Student: The binder covers a patch of aromatic and aliphatic side chains, edged by charged residues, on the FKBP-type PPIase domain of Clostridium botulinum trigger factor.

The target sequence is: GNIAIIDFKGFVDGEAFEGGEGTDYPLEIGSGTFIDNFEEQLVGLAIGDKKEVNVTFPENYGKEELNAKPAMFEVTVKGIKVKELP

The starting minibinder, of 76 residues, is: PPPPEEPVTLEELEEMRRRDEARIAAQQALIDRLYRNGGGGDPRVVKILILAYIVLHMMQAFQRWLERVLREERRQ

Predicted structure:
Amino acid sequence: GNIAIIDFKGFVDGEAFEGGEGTDYPLEIGSGTFIDNFEEQLVGLAIGDKKEVNVTFPENYGKEELNAKPAMFEVTVKGIKVKELP
Amino acid sequence: PPPPEEPVTLEELEEMRRRDEARIAAQQALIDRLYRNGGGGDPRVVKILILAYIVLHMMQAFQRWLERVLREERRQ
Repeated sequence: GNIAIIDFKGFVDGEAFEGGEGTDYPLEIGSGTFIDNFEEQLVGLAIGDKKEVNVTFPENYGKEELNAKPAMFEVTVKGIKVKELP
Repeated sequence: PPPPEEPVTLEELEEMRRRDEARIAAQQALIDRLYRNGGGGDPRVVKILILAYIVLHMMQAFQRWLERVLREERRQ
């Protein structure tokens, strides 16, 4: 099994904003294909668990102040689907 | 609540891919509006952009994973 269905809410400097949250979002759990080991921090969580996931965005989208700025996501695991094919 | 662990089907993966594409497009549009309306100096806009770009990156990483899995399944 390796797809988690999550709700998340992101914060920078303790403030949350509209573009930093989502519901019922699927994530692959496993080898680090996501930013700053986001999905690795979810390993071992059960349904209903909440976790503060800390990440730093490594890329600059045209603004120097966007680099290396820490962010935190409150993540709630709502479901897990097993990637298992015959 | 019932046990949540179910095997994912190929049809479900395709649906996840389509929903993810829609979410990516919406997130990109939000970022474009933020740059148009206030880029350049407002500390609140900068914070919103940071979160928006991280979320966009996460969505795009999942999309790349889905596309790889679906290509592999179609070759079999």

How do they fit together?

Tutor: The binder's second helix lies across target Phe8, Phe17, Tyr25, Phe34 and Phe73. Its first helix adds hydrogen bonds, and its N-terminal loop pairs with the backbone of target Val82. All the structures here are computed models, and every binding outcome is a prediction, not a measurement.

Student: What happens with the binder substitutions R44L, I54L, M58V and F62L?

Tutor: Predicted affinity is far lower. In the starting second helix, Ile54, Met58 and Phe62 rest against target Phe57, Phe8 and Phe34, respectively. The variant has no reliable pose, so I can only infer that hydrophobic replacements may still have unsuitable shapes.

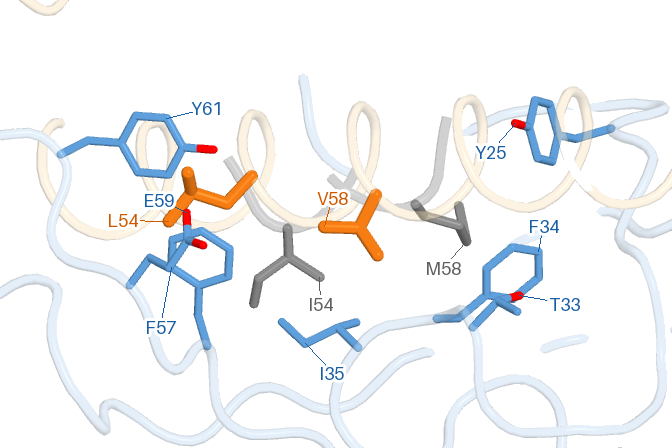
M58V and I54L, overlaid on the earlier pose near target Phe34, Ile35 and Phe57, with old side chains gray, new ones orange and target residues blue. In every panel, a dashed line is a polar contact in that particular model; a bond that most other predictions lack is treated as absent in the text.

Student: And Y35F, I50L and F62L?

Tutor: This variant badly underperforms in silico, with no dependable placement. Binder Tyr35, in the first helix, loses the hydroxyl available to bond with target Tyr61's backbone, and position 62 loses its ring beside target Tyr25. Either loss could matter.

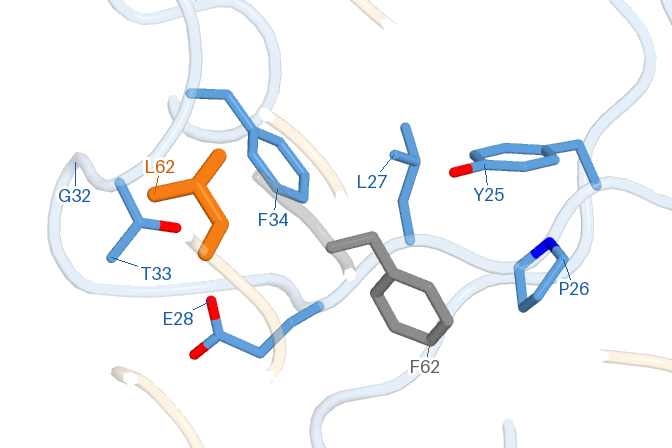
F62L, overlaid on the earlier pose near target Tyr25, Pro26 and Phe34.

Student: What about E6D, L34V and L51A?

Tutor: They are predicted to diminish binding. In the second helix, Leu51 covers target Gly10, Phe11, Val12 and Phe17, whereas alanine only grazes that area, probably leaving it underfilled. In the binder's loop, the shorter Asp6 loses the salt bridge to target Lys81.

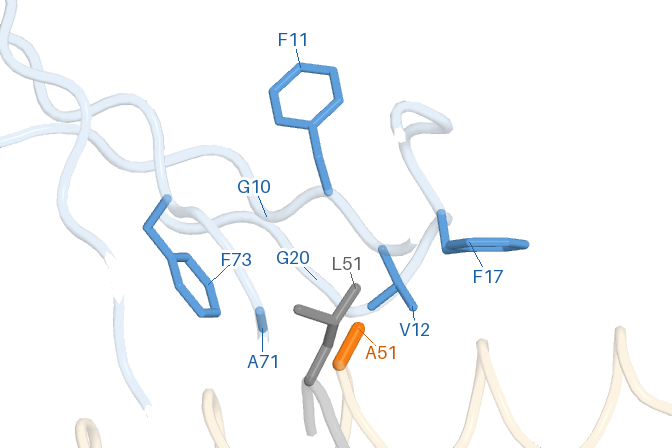
L51A beside target Gly10, Val12 and Phe17.

Student: How do V8A, Y35A, I48V and F62Y fare?

Tutor: They are expected to reduce affinity. Binder Ala8 gives up valine's contacts with target Ile3, Lys81 and Val82, and Ala35 lets go of target Tyr61 and Lys63. Binder Tyr62 keeps target Tyr25 and Pro26 but loses Leu27 and Phe34, so packing thins in several places.

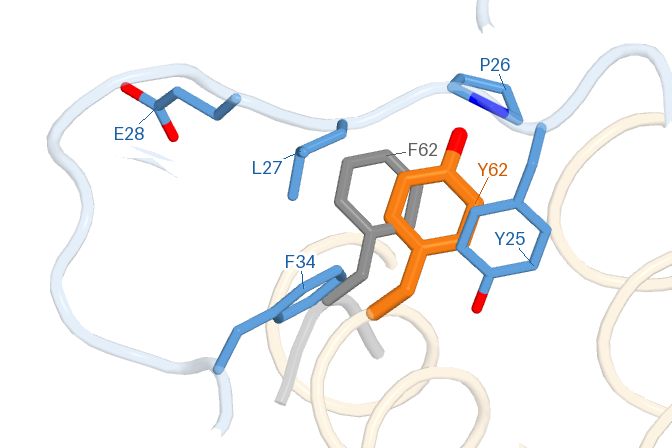
F62Y beside target Tyr25, Pro26 and Phe34.

Student: Suppose the substitutions are E6I, Y35E, I48M and A61W?

Tutor: Predicted affinity drops steeply, and no trustworthy pose emerges. Binder Ala61 sits against target Phe34, where tryptophan may be too bulky, and binder Ile6 cannot form a salt bridge with target Lys81.

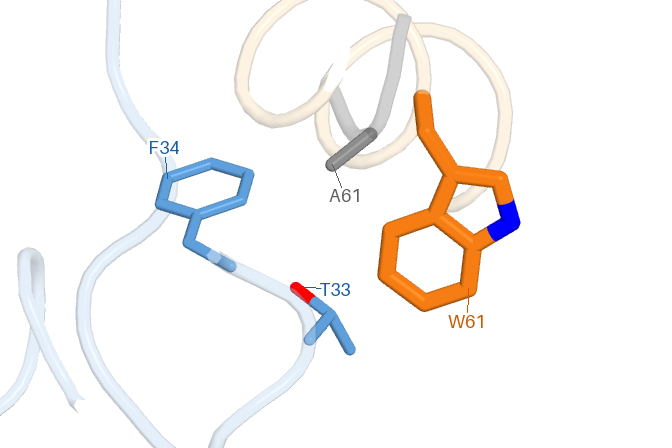
A61W, overlaid on the earlier pose near target Thr33 and Phe34.

Student: What of L30K, Y35R, L51K and E73D?

Tutor: That set is predicted to diminish binding greatly. The new contacts are uncertain, but binder Lys51 would bring a charge against target Val12 and Phe17, and burying an unpaired charge is usually costly.

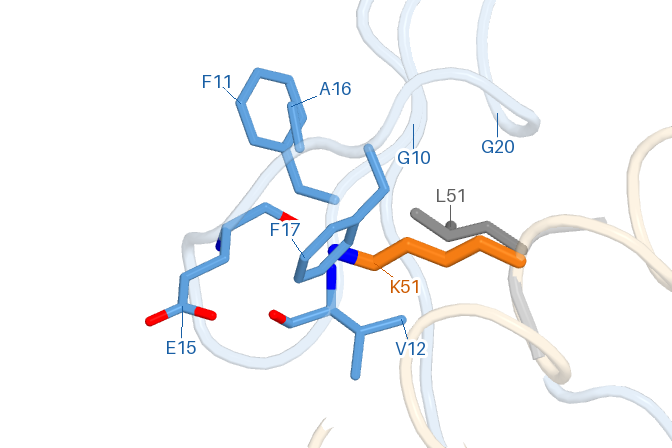
L51K, overlaid on the earlier pose near target Val12 and Phe17.

Student: And E6N, L30F and M58I?

Tutor: The variant underperforms heavily in silico, so the starting design remains the current lead. Binder Met58 reaches among target Phe8, Tyr25 and Phe38. Isoleucine, like valine earlier, branches near the backbone and may fit poorly there, though no credible pose is available to check this.

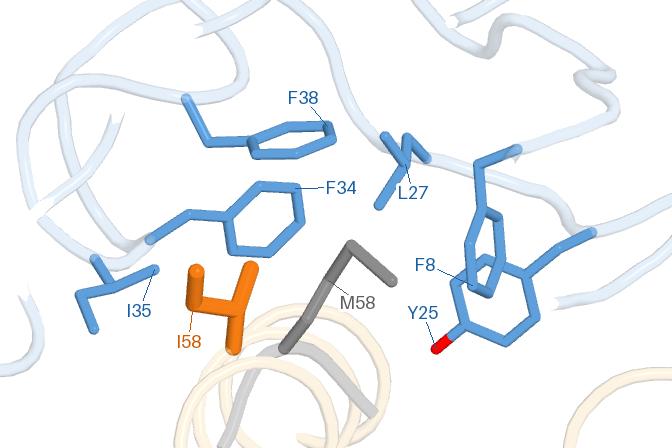
M58I, overlaid on the earlier pose near target Phe8, Tyr25 and Phe38.

Student: What do M16W, I50V and F62Q do?

Tutor: Together they are predicted to boost binding, and this variant becomes the current lead. Binder Gln62 stays against target Tyr25 and Pro26 while its amide adds a hydrogen bond to Pro26's backbone. In the first helix, Trp16 meets target Ile5 in place of Ile3, keeping Pro26 and Lys81. The smaller binder Val50 loses target Val12. The new bond plausibly helps, but is not tested alone.

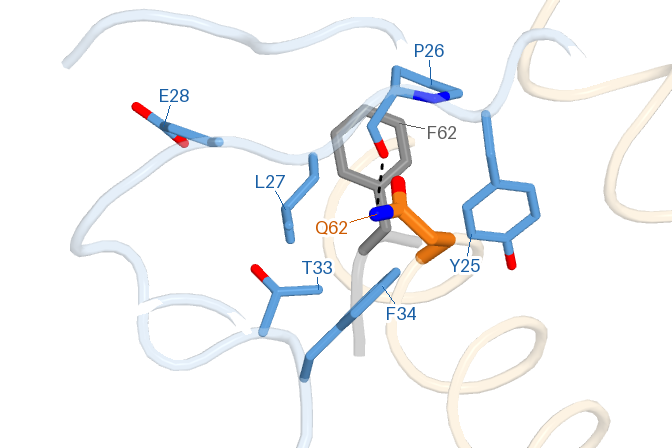
F62Q beside target Tyr25, Pro26 and Leu27.

Student: From there, what about R23F, R44K, H57M and M58L?

Tutor: Predicted affinity is about the same, so none is kept. Binder Phe23 loses arginine's hydrogen bond to target Thr23's backbone. Binder Met57 trades a hydrogen bond to target Tyr61 for packing against Phe57 and Pro58, while binder Leu58 still reaches target Phe34 and Phe38. Gains and losses may cancel.

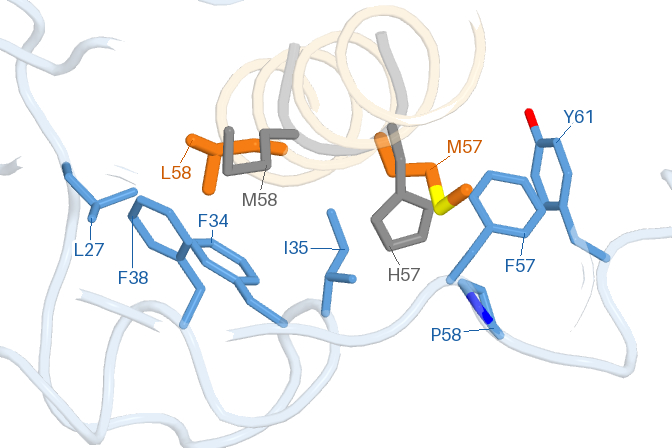
M58L and H57M among target Phe34, Phe38, Phe57 and Tyr61.

Student: How about E6N, L30F, H57M and A61G?

Tutor: This variant outperforms the current lead in silico and replaces it. In the second helix, flexible, nonpolar Met57 again spreads over target Ile35, Phe57, Pro58 and Tyr61, while Gly61 largely releases target Thr33. The larger Phe30, in the first helix, reaches target Glu18 and Gly19, which leucine only brushes. Binder Asn6 hydrogen-bonds to target Lys81 in place of the salt bridge. The added packing may explain the gain.

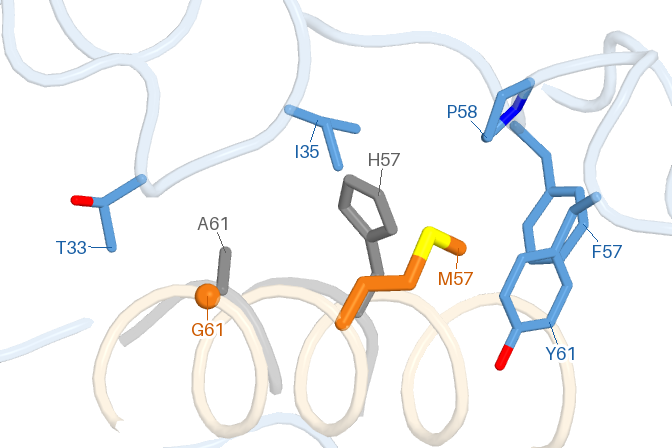
H57M and A61G near target Thr33, Ile35, Phe57 and Tyr61.

Student: What comes of P1G, P7Q, E15R and L51Y?

Tutor: They are expected to enhance affinity, and all are carried forward. Binder Tyr51 keeps much of leucine's packing, adds target Ala71 and hydrogen-bonds to target Met72's backbone, a role suited to a ring tipped with a hydroxyl. In the binder's loop, Gln7 bonds to target Glu84's backbone. Binder Gly1 and Arg15 make no lasting contact.

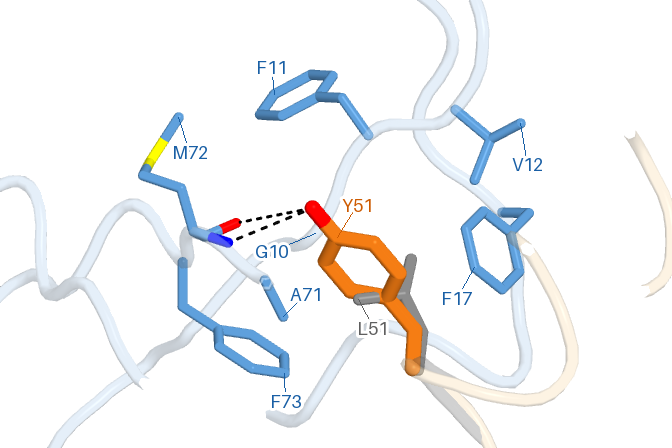
L51Y beside target Phe17, Ala71, Met72 and Phe73.

Student: And R19K, Q27R, Y51I and L56M?

Tutor: Predicted affinity is lower. Binder Ile51 retains hydrophobic contacts but cannot make the bond to target Met72. In the first helix, Lys19 loses arginine's bond to target Asp24's backbone. Both losses may contribute, despite a new bond from binder Arg27 to target Glu21's backbone.

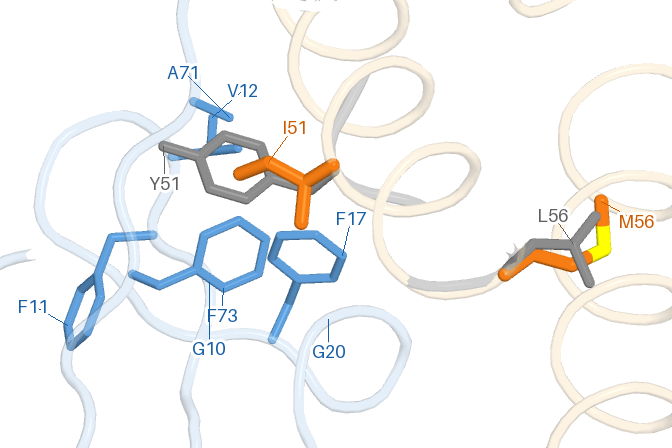
Y51I and L56M, with target Phe17, Ala71 and Phe73.

Student: What about N6Y, R19Y, L56V and G61L?

Tutor: The combination underperforms in silico. Binder Tyr6 preserves the backbone pairing with target Val82, but binder Tyr19 loses target Asp24, and binder Gln7 loses target Glu84. New packing of binder Leu61 against target Thr33 and Phe34 apparently does not compensate.

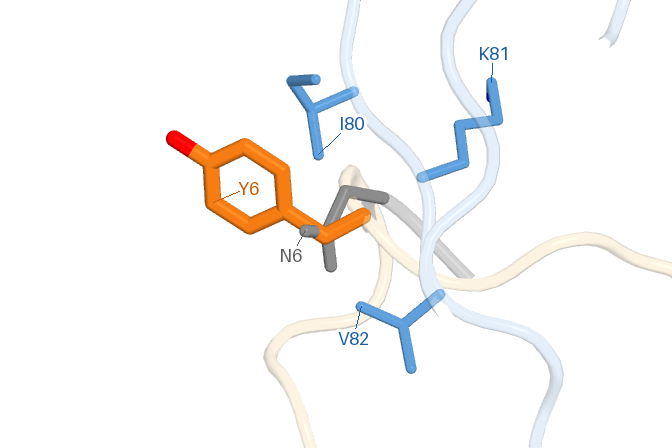
N6Y beside target Ile80, Lys81 and Val82.

Student: How do Q7R, E21R and Y51L compare?

Tutor: Expected affinity is essentially unchanged, and the current lead stays. Binder Arg7 and Leu51 lose the bonds to target Glu84 and Met72, although leucine regains target Phe11 and Gly20. Binder Arg21 has no steady partner on the target. The contacts do not clearly explain the tie, which cautions against calling either bond essential.

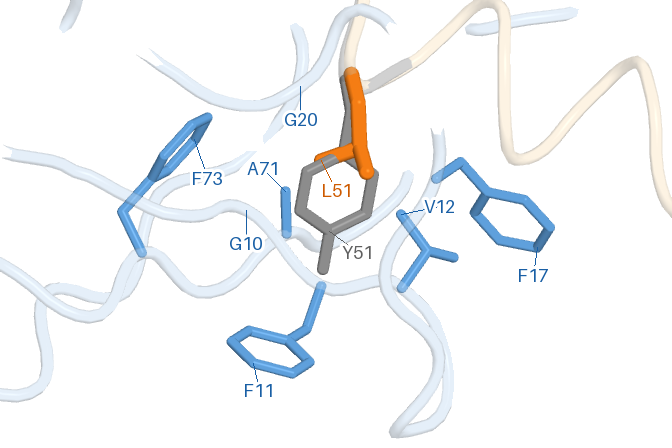
Y51L beside target Phe11, Phe17 and Gly20.

Student: And R23E, M57E and Q62F?

Tutor: These are predicted to diminish binding. Binder Glu23 and Phe62 lose the hydrogen bonds to the backbones of target Thr23 and Pro26. Binder Glu57 loses target Phe57 and Pro58 and puts a charge on a largely nonpolar surface, probably a poor match.

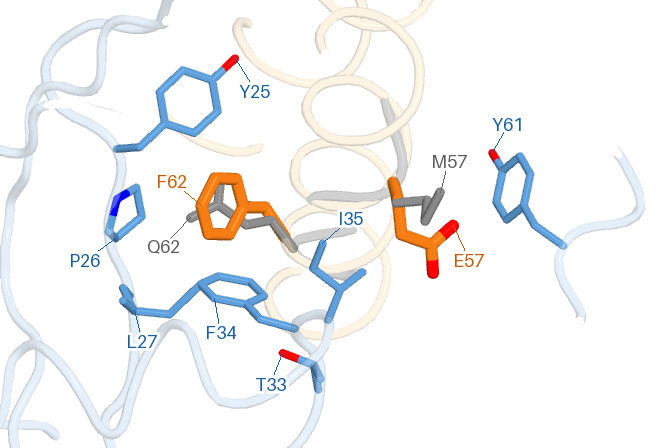
Q62F and M57E near target Tyr25, Pro26, Ile35 and Tyr61.

Student: What happens with V8E, V50E, V55R and L56W?

Tutor: They are expected to reduce affinity sharply, and the binder cannot be placed with confidence. In the current lead's second helix, Val50 nestles against target Phe57 and Leu66, and Val55 against target Phe8, Gly20 and Phe73. Longer, charged side chains probably suit neither site.

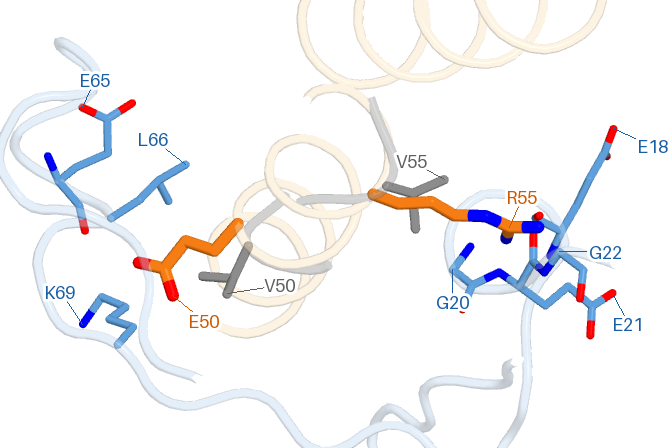
V50E and V55R, overlaid on the earlier pose near target Gly20, Leu66 and Lys69.

Student: What about R23F, R44K and Y51L?

Tutor: Predicted affinity is lower than the current lead's. Binder Phe23 still touches target Tyr25 but loses the bond to Thr23, and binder Leu51 loses the bond to target Met72. Binder Lys44 gains packing against target Phe17. Each substitution also appears in a neutral variant, so the losses may add up or depend on the accompanying changes.

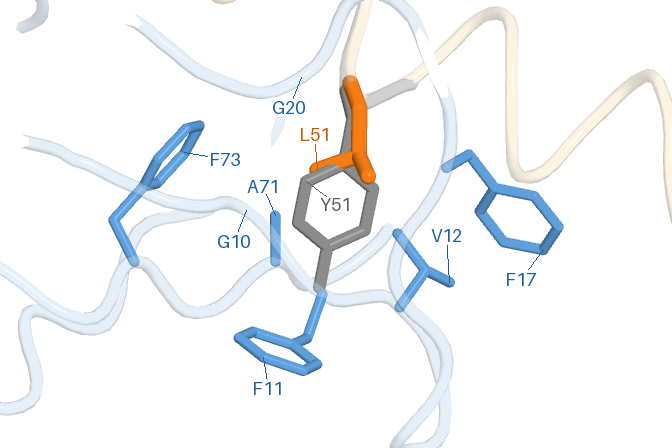
Y51L beside target Val12, Phe17 and Phe73.

Student: Which design comes out best overall?

Tutor: The one combining P1G, E6N, P7Q, E15R, M16W, L30F, I50V, L51Y, H57M, A61G and F62Q. Its predicted affinity is far higher than the starting design's, and its interface is modeled with confidence.

Its sequence is: GPPPENQVTLEELERWRRRDEARIAAQQAFIDRLYRNGGGGDPRVVKILVYAYIVLMMMQGQQRWLERVLREERRQ

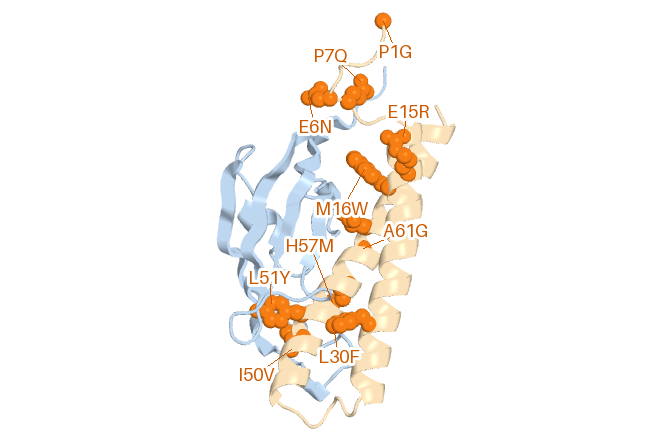
The final complex, with the target pale blue, the binder pale orange and side chains that differ from the start as orange spheres.

Student: So what does this target want from a binder?

Tutor: The predictions favor a hydrophobic face on the binder's second helix: compact valines at 50 and 55, isoleucine at 54, and flexible methionines at 57 and 58, with leucine apparently tolerated at 58. Position 51 seems to need a sizable side chain, with tyrosine favored and leucine sometimes comparable.

Around that core, they favor side chains that hydrogen-bond to the target's backbone, namely binder Arg19, Arg23 and Gln62. The first helix adds aromatic packing through Trp16 and Phe30, and binder positions 6 and 8 pair their backbones with target Val82.

They disfavor charges at binder positions 50, 51, 55 and 57, alanine at 51, valine or isoleucine at 58, bulk at 61 and leucine at 62. Because the substitutions always come in groups, each of these preferences remains an inference.